The binder covers a surface made mostly of loops on the ubiquinol-cytochrome c reductase iron-sulfur subunit from Alphaproteobacteria. The site includes two cysteine-bearing loops, a polar loop, and a phenylalanine on a neighboring strand. The binder is a nanobody of 118 residues. All structures and outcomes here come from computation, and none has been checked by experiment.

Target sequence: MWRGKPVFIRNRTKDEIEAARKVDVATLPGGANSADDKRVKKDHENFLVLVGICTHLGCIPKGQSMNDAKGDFGGWFCPCHGSHYDTSGRIRKGPAPRDLEVPPYEFVSATKIKIG

Starting nanobody: QVQLVESGGGLVQAGGSLRLSCAASGSPISRYAIGWYRQAPGKQRDFLAVIIIDGSTYYADSVKGRFTISRDNAKNTAYLQMNSLKVEDTAVYYCAAYDPRHPLSEYWGQGTQVTVSS

In the starting model, nanobody framework residues Tyr37, Gln44, Asp46 and Phe47 hold the target's polar loop around Asn67 and Asp68. CDR2 lies over target Phe77 and His81, while CDR3 reaches target Gly58 to Lys62 and Pro79 to His81. Numbering runs sequentially along each chain, rather than by an antibody scheme. Each design is built on and compared with the baseline, the best design so far.

Changing Tyr98 to Gly and Leu104 to Trp, both in CDR3, greatly reduces predicted binding. In the baseline, Tyr98 rests against target Lys62 and Pro79, and Leu104 against target Ile60. The variant has no reliable placement on the target. Losing the ring, loosening the backbone or crowding Ile60 could each be responsible.

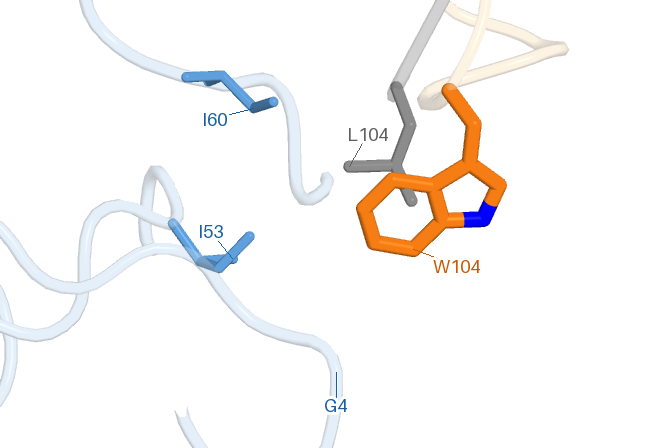
Leu104 to Trp, laid onto the earlier pose, with the old side chain gray, the new one orange, and target Gly4, Ile53 and Ile60 blue. Here and below, any dashes link polar atoms that lie close in one sampled model; the text counts only contacts that most of the models share.

With Ile52 to Val in CDR2 and Tyr98 to Trp, the design ranks higher and becomes the baseline. Both positions keep their target partners: His81 and Gly82 for residue 52, Lys62 and Pro79 for residue 98. Binder Tyr37 also gains packing against target Asp68. The broader indole may cover the lysine chain and proline ring more fully, though either change could supply the gain.

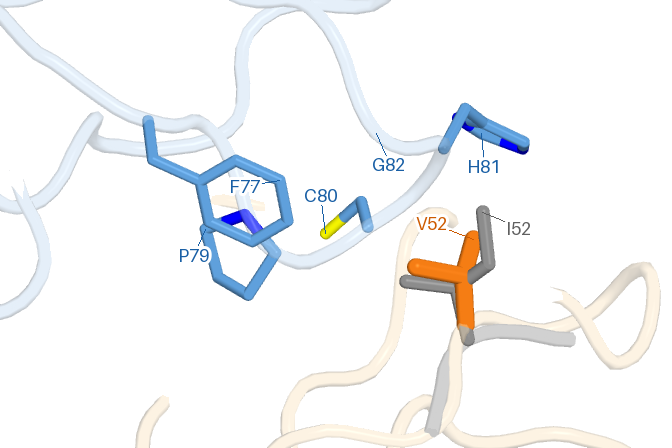
Ile52 to Val, with target Phe77, Pro79, Cys80, His81 and Gly82.

Tyr58 to Asn in CDR2, paired with Asp99 to Thr in CDR3, is computed to be favorable, and both are carried forward. Asn58 keeps target Phe77 but gives up Ala69, Gly71 and His84. Residue 99 only grazes the target in either form. Elsewhere a few contacts drop away, while binder Ile53 gains packing and a backbone hydrogen bond with target Cys80, which may outweigh the losses.

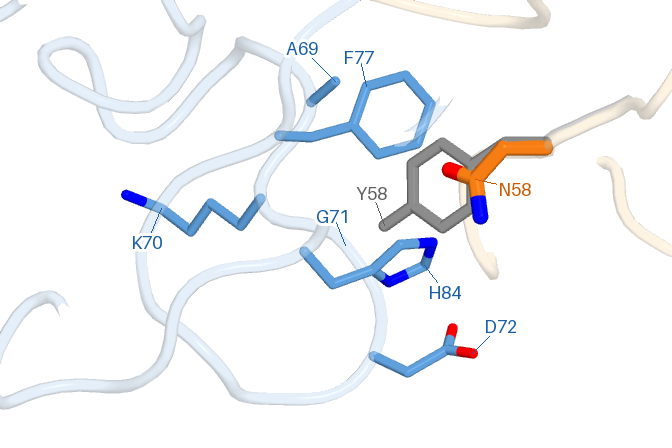
Tyr58 to Asn, near target Ala69, Gly71, Phe77 and His84.

Asp54 to Glu in CDR2 and Leu104 to Val together lower predicted affinity. Glu54 lies against target His81, which the aspartate hardly reaches, and Val104 still meets target Ile60. The shorter valine may cover that hydrophobic side chain less well, but the contacts offer no clear explanation.

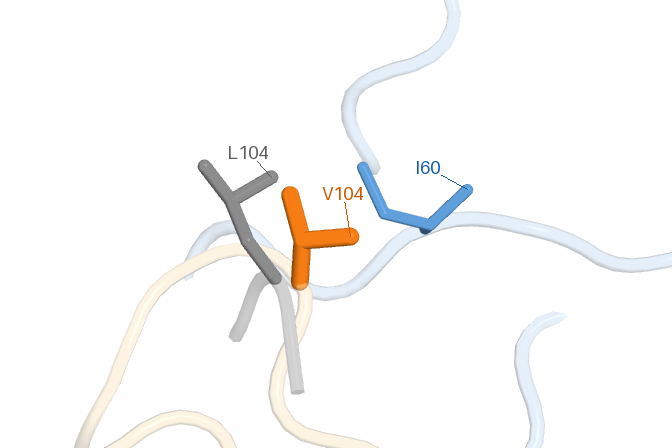
Leu104 to Val, beside target Ile60.

Val50 to Met, in CDR2, is predicted to be damaging. Valine touches target Phe77, and methionine extends to Pro79 as well, but binder Ala33 in CDR1 loses target Cys80. The longer side chain may nudge the adjacent surfaces apart.

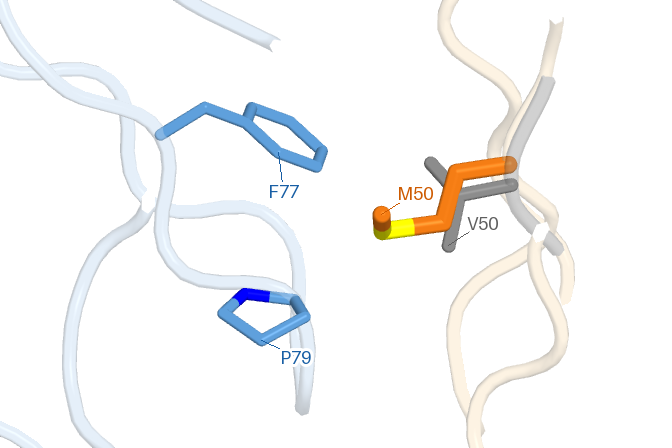
Val50 to Met, with target Phe77 and Pro79.

A design with the CDR2 changes Ile53 to Val and Asp54 to Pro ranks lower. Val53 retains the backbone hydrogen bond to target Cys80 but lacks isoleucine's packing against Cys80 and His81, and binder Ala33 also leaves Cys80. New contacts from Pro54 to target His81 and Val52 to target Gly82 apparently fail to compensate.

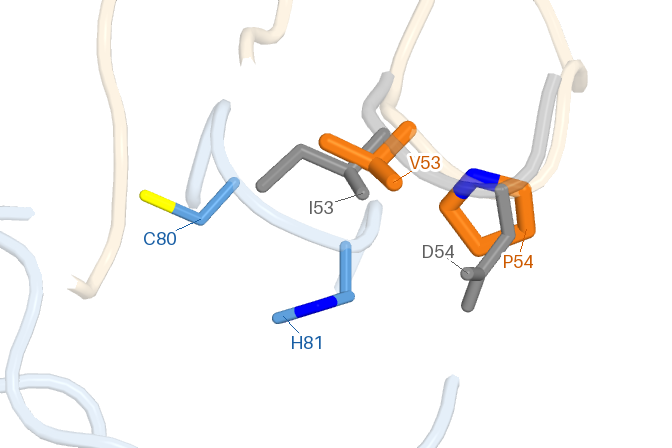
Ile53 to Val and Asp54 to Pro, next to target Cys80 and His81.

When Trp98 to Tyr is combined with Leu104 to Val, predicted affinity is much lower. The baseline residues cover target Lys62, Pro79 and Ile60, whereas the variant cannot be positioned with confidence. Tyr98 and Val104 have each appeared in a well-defined complex, so shrinking both may take too much support from CDR3 at once.

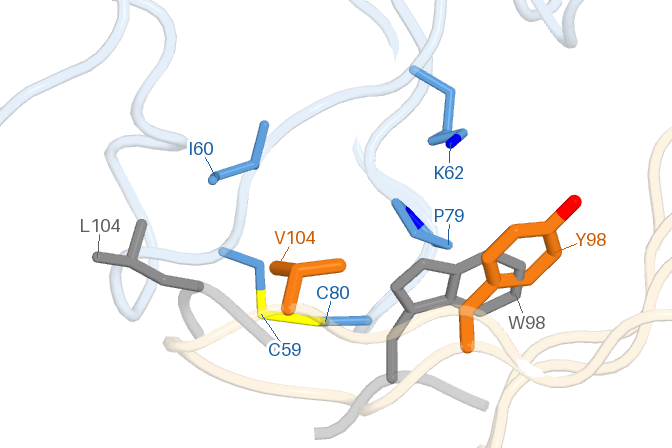
Trp98 to Tyr and Leu104 to Val, near target Ile60, Lys62 and Pro79.

Pro103 to Val, in CDR3, reduces predicted binding. Proline skims target Gly58, Cys59 and Ile60, while valine sits more closely against the first two. Since closer contact brings no benefit, proline's value may lie in restricting the shape of the loop.

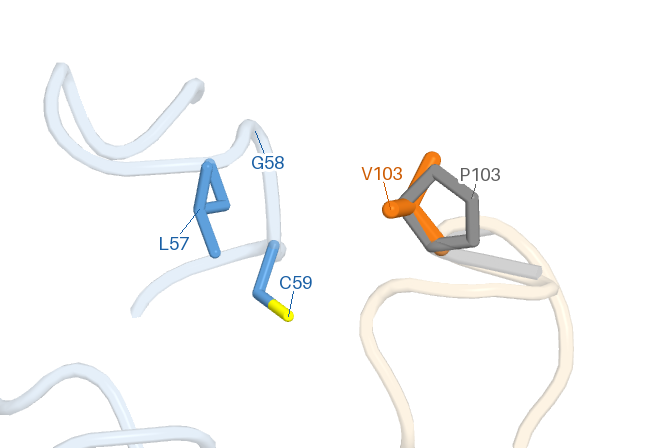
Pro103 to Val, with target Leu57, Gly58 and Cys59.

The change Val50 to Gln is computed to be unfavorable. Glutamine keeps target Phe77 and adds Pro79, including a hydrogen bond to its backbone, and binder Asp46 regains a bond to target Asn67. However, binder Tyr37 loses target Asp68, and binder Ile53 no longer packs against target Cys80. As with methionine, extra length seems to cost contacts elsewhere.

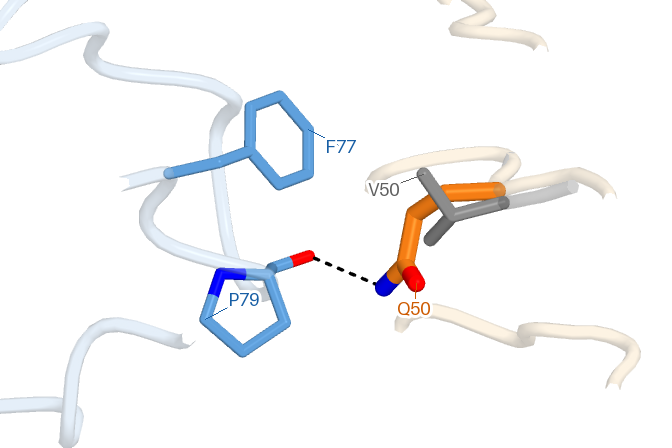
Val50 to Gln, beside target Phe77 and Pro79.

With Pro103 to Tyr, the design ranks lower. The ring reaches target Ile53, Gly58 and Ile60, well beyond proline's light touch, but binder Leu104 loses its hold on Ile60. Tyrosine may compete with leucine for that surface while also removing proline's restraint on the backbone.

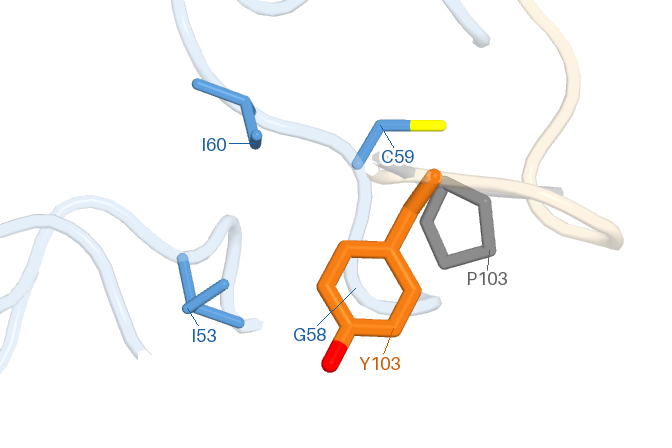
Pro103 to Tyr, with the target's Ile53, Gly58, Cys59 and Ile60.

Changing binder Ile53 to Asn and Thr99 to Leu is predicted to be severely damaging. No dependable model of the complex emerges. Asparagine puts a polar amide where isoleucine meets target Cys80 and His81, and leucine adds bulk where threonine brushes target Cys59 and Cys80. Either could disturb the fit.

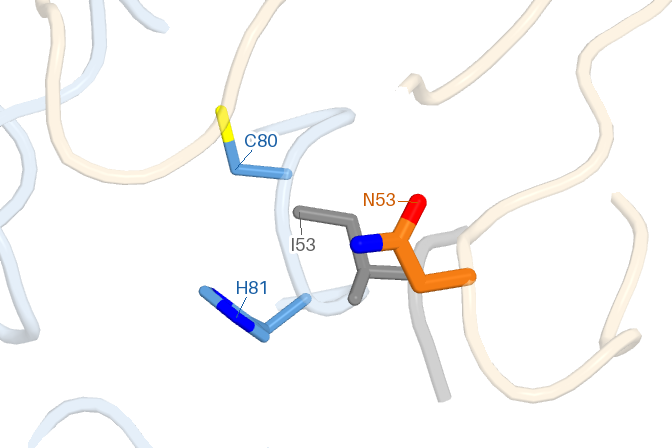
Binder Ile53 to Asn, near target Cys80 and His81.

Thr99 to Phe alone makes predicted affinity much lower. Threonine's faint contacts give way to a ring with no consistent target partner. Binder Ala33 shifts from target Cys80 to Pro79, and binder Ile53 loses both its backbone bond and its packing with Cys80. Despite new contacts at binder Asn58 and Pro103, bulk at 99 appears to unseat the neighboring loops.

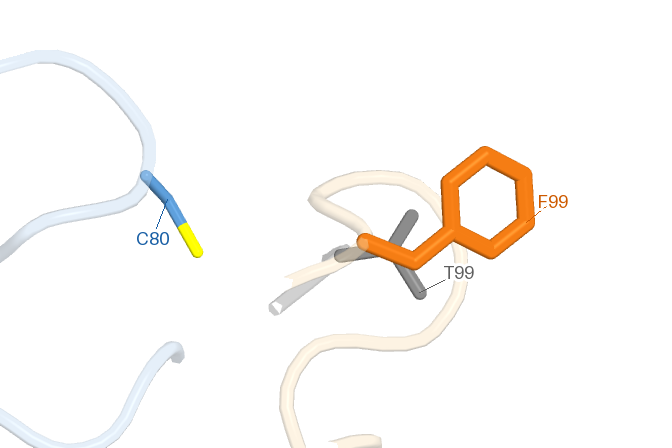
Thr99 to Phe, with target Cys80.

Ala33 to Leu together with Pro100 to Trp, in CDR3, ranks far lower. In the baseline both residues touch target Cys80, and Pro100 also meets target Leu57, Cys59 and His81. The variant's placement is too uncertain to read contacts from, but there may be too little room here for two larger side chains.

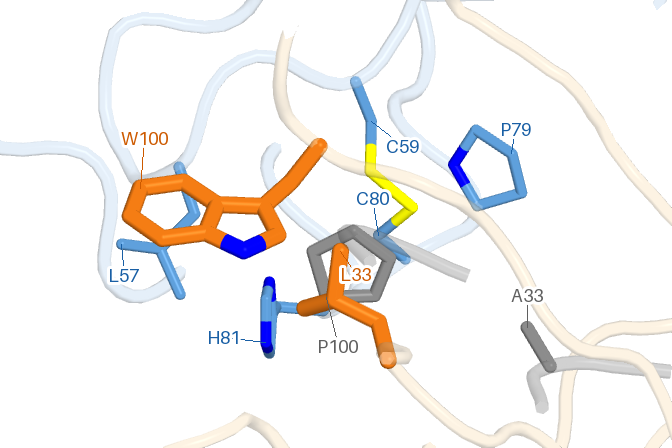
Ala33 to Leu and Pro100 to Trp, among target Leu57, Cys59, Pro79, Cys80 and His81.

Asn58 to Tyr improves predicted binding and sets a new baseline. Where asparagine touches only target Phe77, the restored ring also covers Ala69, Gly71 and His84 and hydrogen bonds to the Gly71 backbone. The earlier gain from Tyr58 to Asn with Asp99 to Thr can therefore be traced to the threonine, now the only difference from the baseline that preceded that pair.

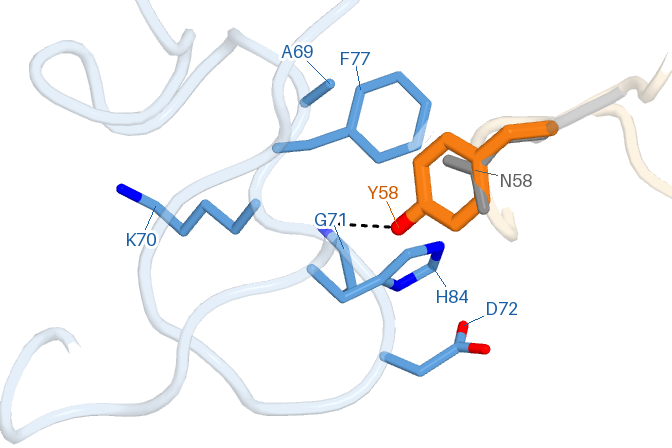
Asn58 to Tyr, with target Ala69, Gly71, Phe77 and His84.

The pair Tyr58 to Arg and Thr99 to Ser is computed to be unfavorable. Arginine stays against target Gly71 and Phe77 and forms a salt bridge with Asp72, but loses Ala69, His84 and the backbone hydrogen bond. Serine, like threonine, only grazes the target cysteines. The charge pair may be a poor trade for aromatic packing, although serine could share the cost.

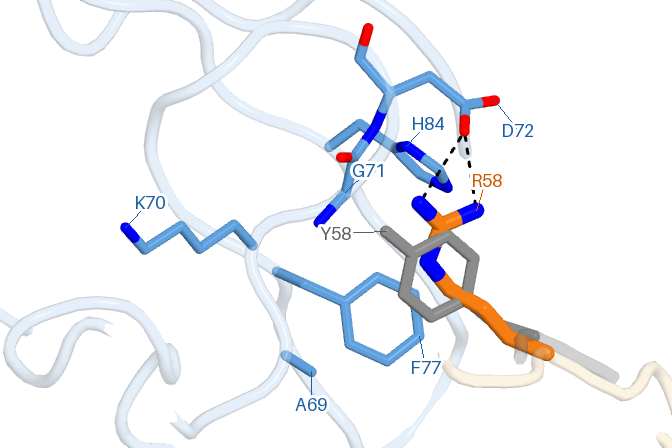
Tyr58 to Arg, near target Ala69, Gly71, Asp72, Phe77 and His84.

After Val52 to Thr, predicted binding is essentially unchanged, and the baseline keeps valine. Both residues lie against target Cys80 and His81, probably because they share a branched shape. Nearby, binder Ala33 and Val50 gain target Pro79, while Ala33 loses Cys80 and binder Pro100 loses His81.

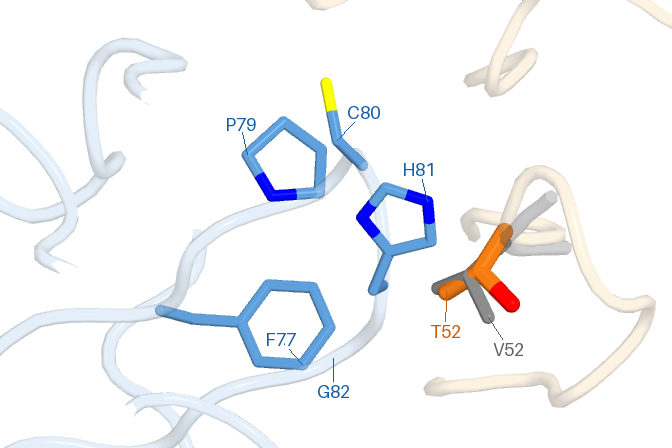
Val52 to Thr, with target Phe77, Pro79, Cys80, His81 and Gly82.

Trp98 to Leu sharply reduces predicted binding. Tryptophan spans target Lys62 and Pro79, whereas the leucine variant finds no convincing arrangement on the target. Hydrophobic character alone seems insufficient here, which suggests a need for a broad, flat ring.

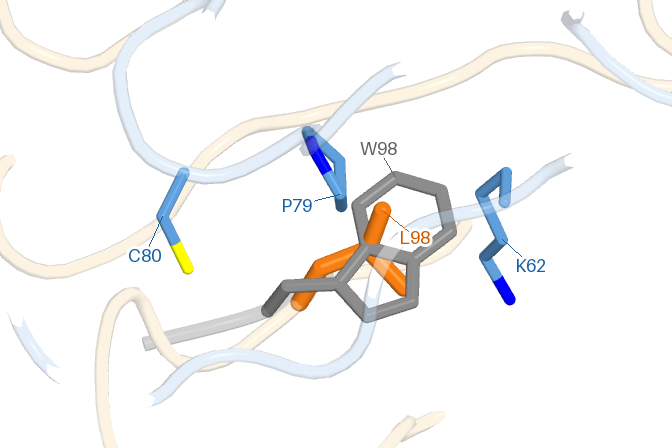
Trp98 to Leu, laid onto the earlier pose, with target Lys62, Pro79 and Cys80.

Tyr58 to Phe is predicted to be tolerated, ranking about level with the baseline, which retains tyrosine. Phenylalanine preserves the packing against target Ala69, Gly71, Phe77 and His84 and lacks only the hydrogen bond to Gly71. The ring thus appears to matter more than its hydroxyl.

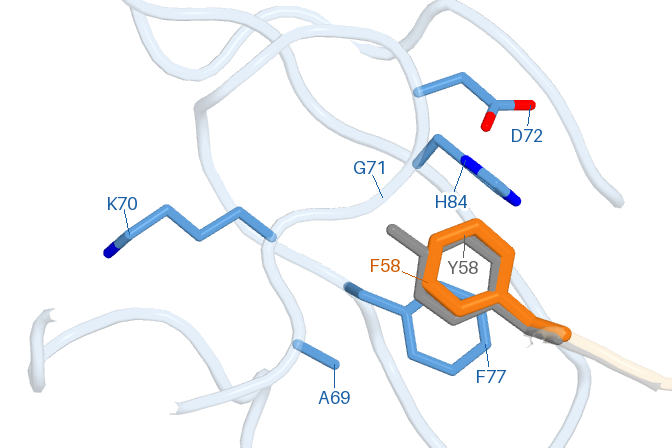
Tyr58 to Phe, beside target Ala69, Gly71, Phe77 and His84.

With Val52 to Ile and Pro100 to Trp, predicted affinity is lower. Both positions keep target His81 but lose Cys80, and Trp100 exchanges target Cys59 for Leu57. Binder Ala33 and Ile53 also let go of Cys80, although binder Pro103 settles onto target Gly58 and Cys59. The added bulk plausibly lifts the nanobody off Cys80, with each change's share unresolved.

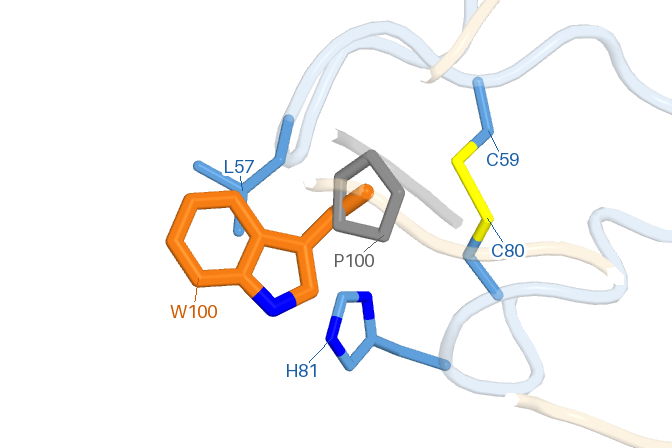
Pro100 to Trp, with target Leu57, Cys59, Cys80 and His81.

The best design overall carries Ile52 to Val, Tyr98 to Trp and Asp99 to Thr, with the original Tyr58 restored. It ranks far higher than the starting nanobody, and its interface is predicted with confidence.

Final nanobody: QVQLVESGGGLVQAGGSLRLSCAASGSPISRYAIGWYRQAPGKQRDFLAVIVIDGSTYYADSVKGRFTISRDNAKNTAYLQMNSLKVEDTAVYYCAAWTPRHPLSEYWGQGTQVTVSS

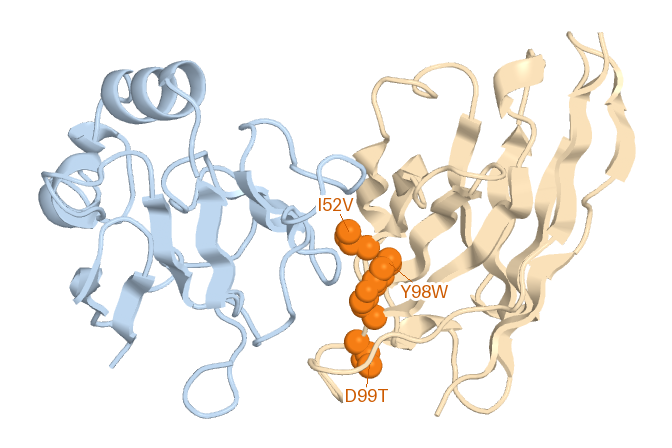
The final complex, with the target pale blue, the binder pale orange and side chains that differ from the start as orange spheres.

Against this target, the predictions favor a close fit around Cys80 and His81, flanked by two aromatic binder residues. One is tryptophan at 98, across target Lys62 and Pro79. The other is tyrosine or phenylalanine at 58, over target Ala69, Gly71, Phe77 and His84. The close fit comes from binder Ala33, Pro100, valine or threonine at 52, and Ile53, which supplies both packing and a backbone hydrogen bond. Threonine is preferred at 99, where it probably helps indirectly, and compact valine at 50 suits target Phe77.

Around this core, the favored design keeps Pro103 and sets Leu104 against target Ile60. It also retains the salt bridge from Glu106 to target Lys62 and the framework hydrogen bonds to target Asn67 and Asp68, though no change tests those binder residues directly.

The predictions disfavor longer side chains at 50, bulk at 99, replacing Pro103, and giving up the ring at 58 or 98. Paired changes also argue against enlarging the residues at 33 and 100. An added contact or hydrogen bond tends to be a poor bargain in these models when it loosens the fit around target Cys80.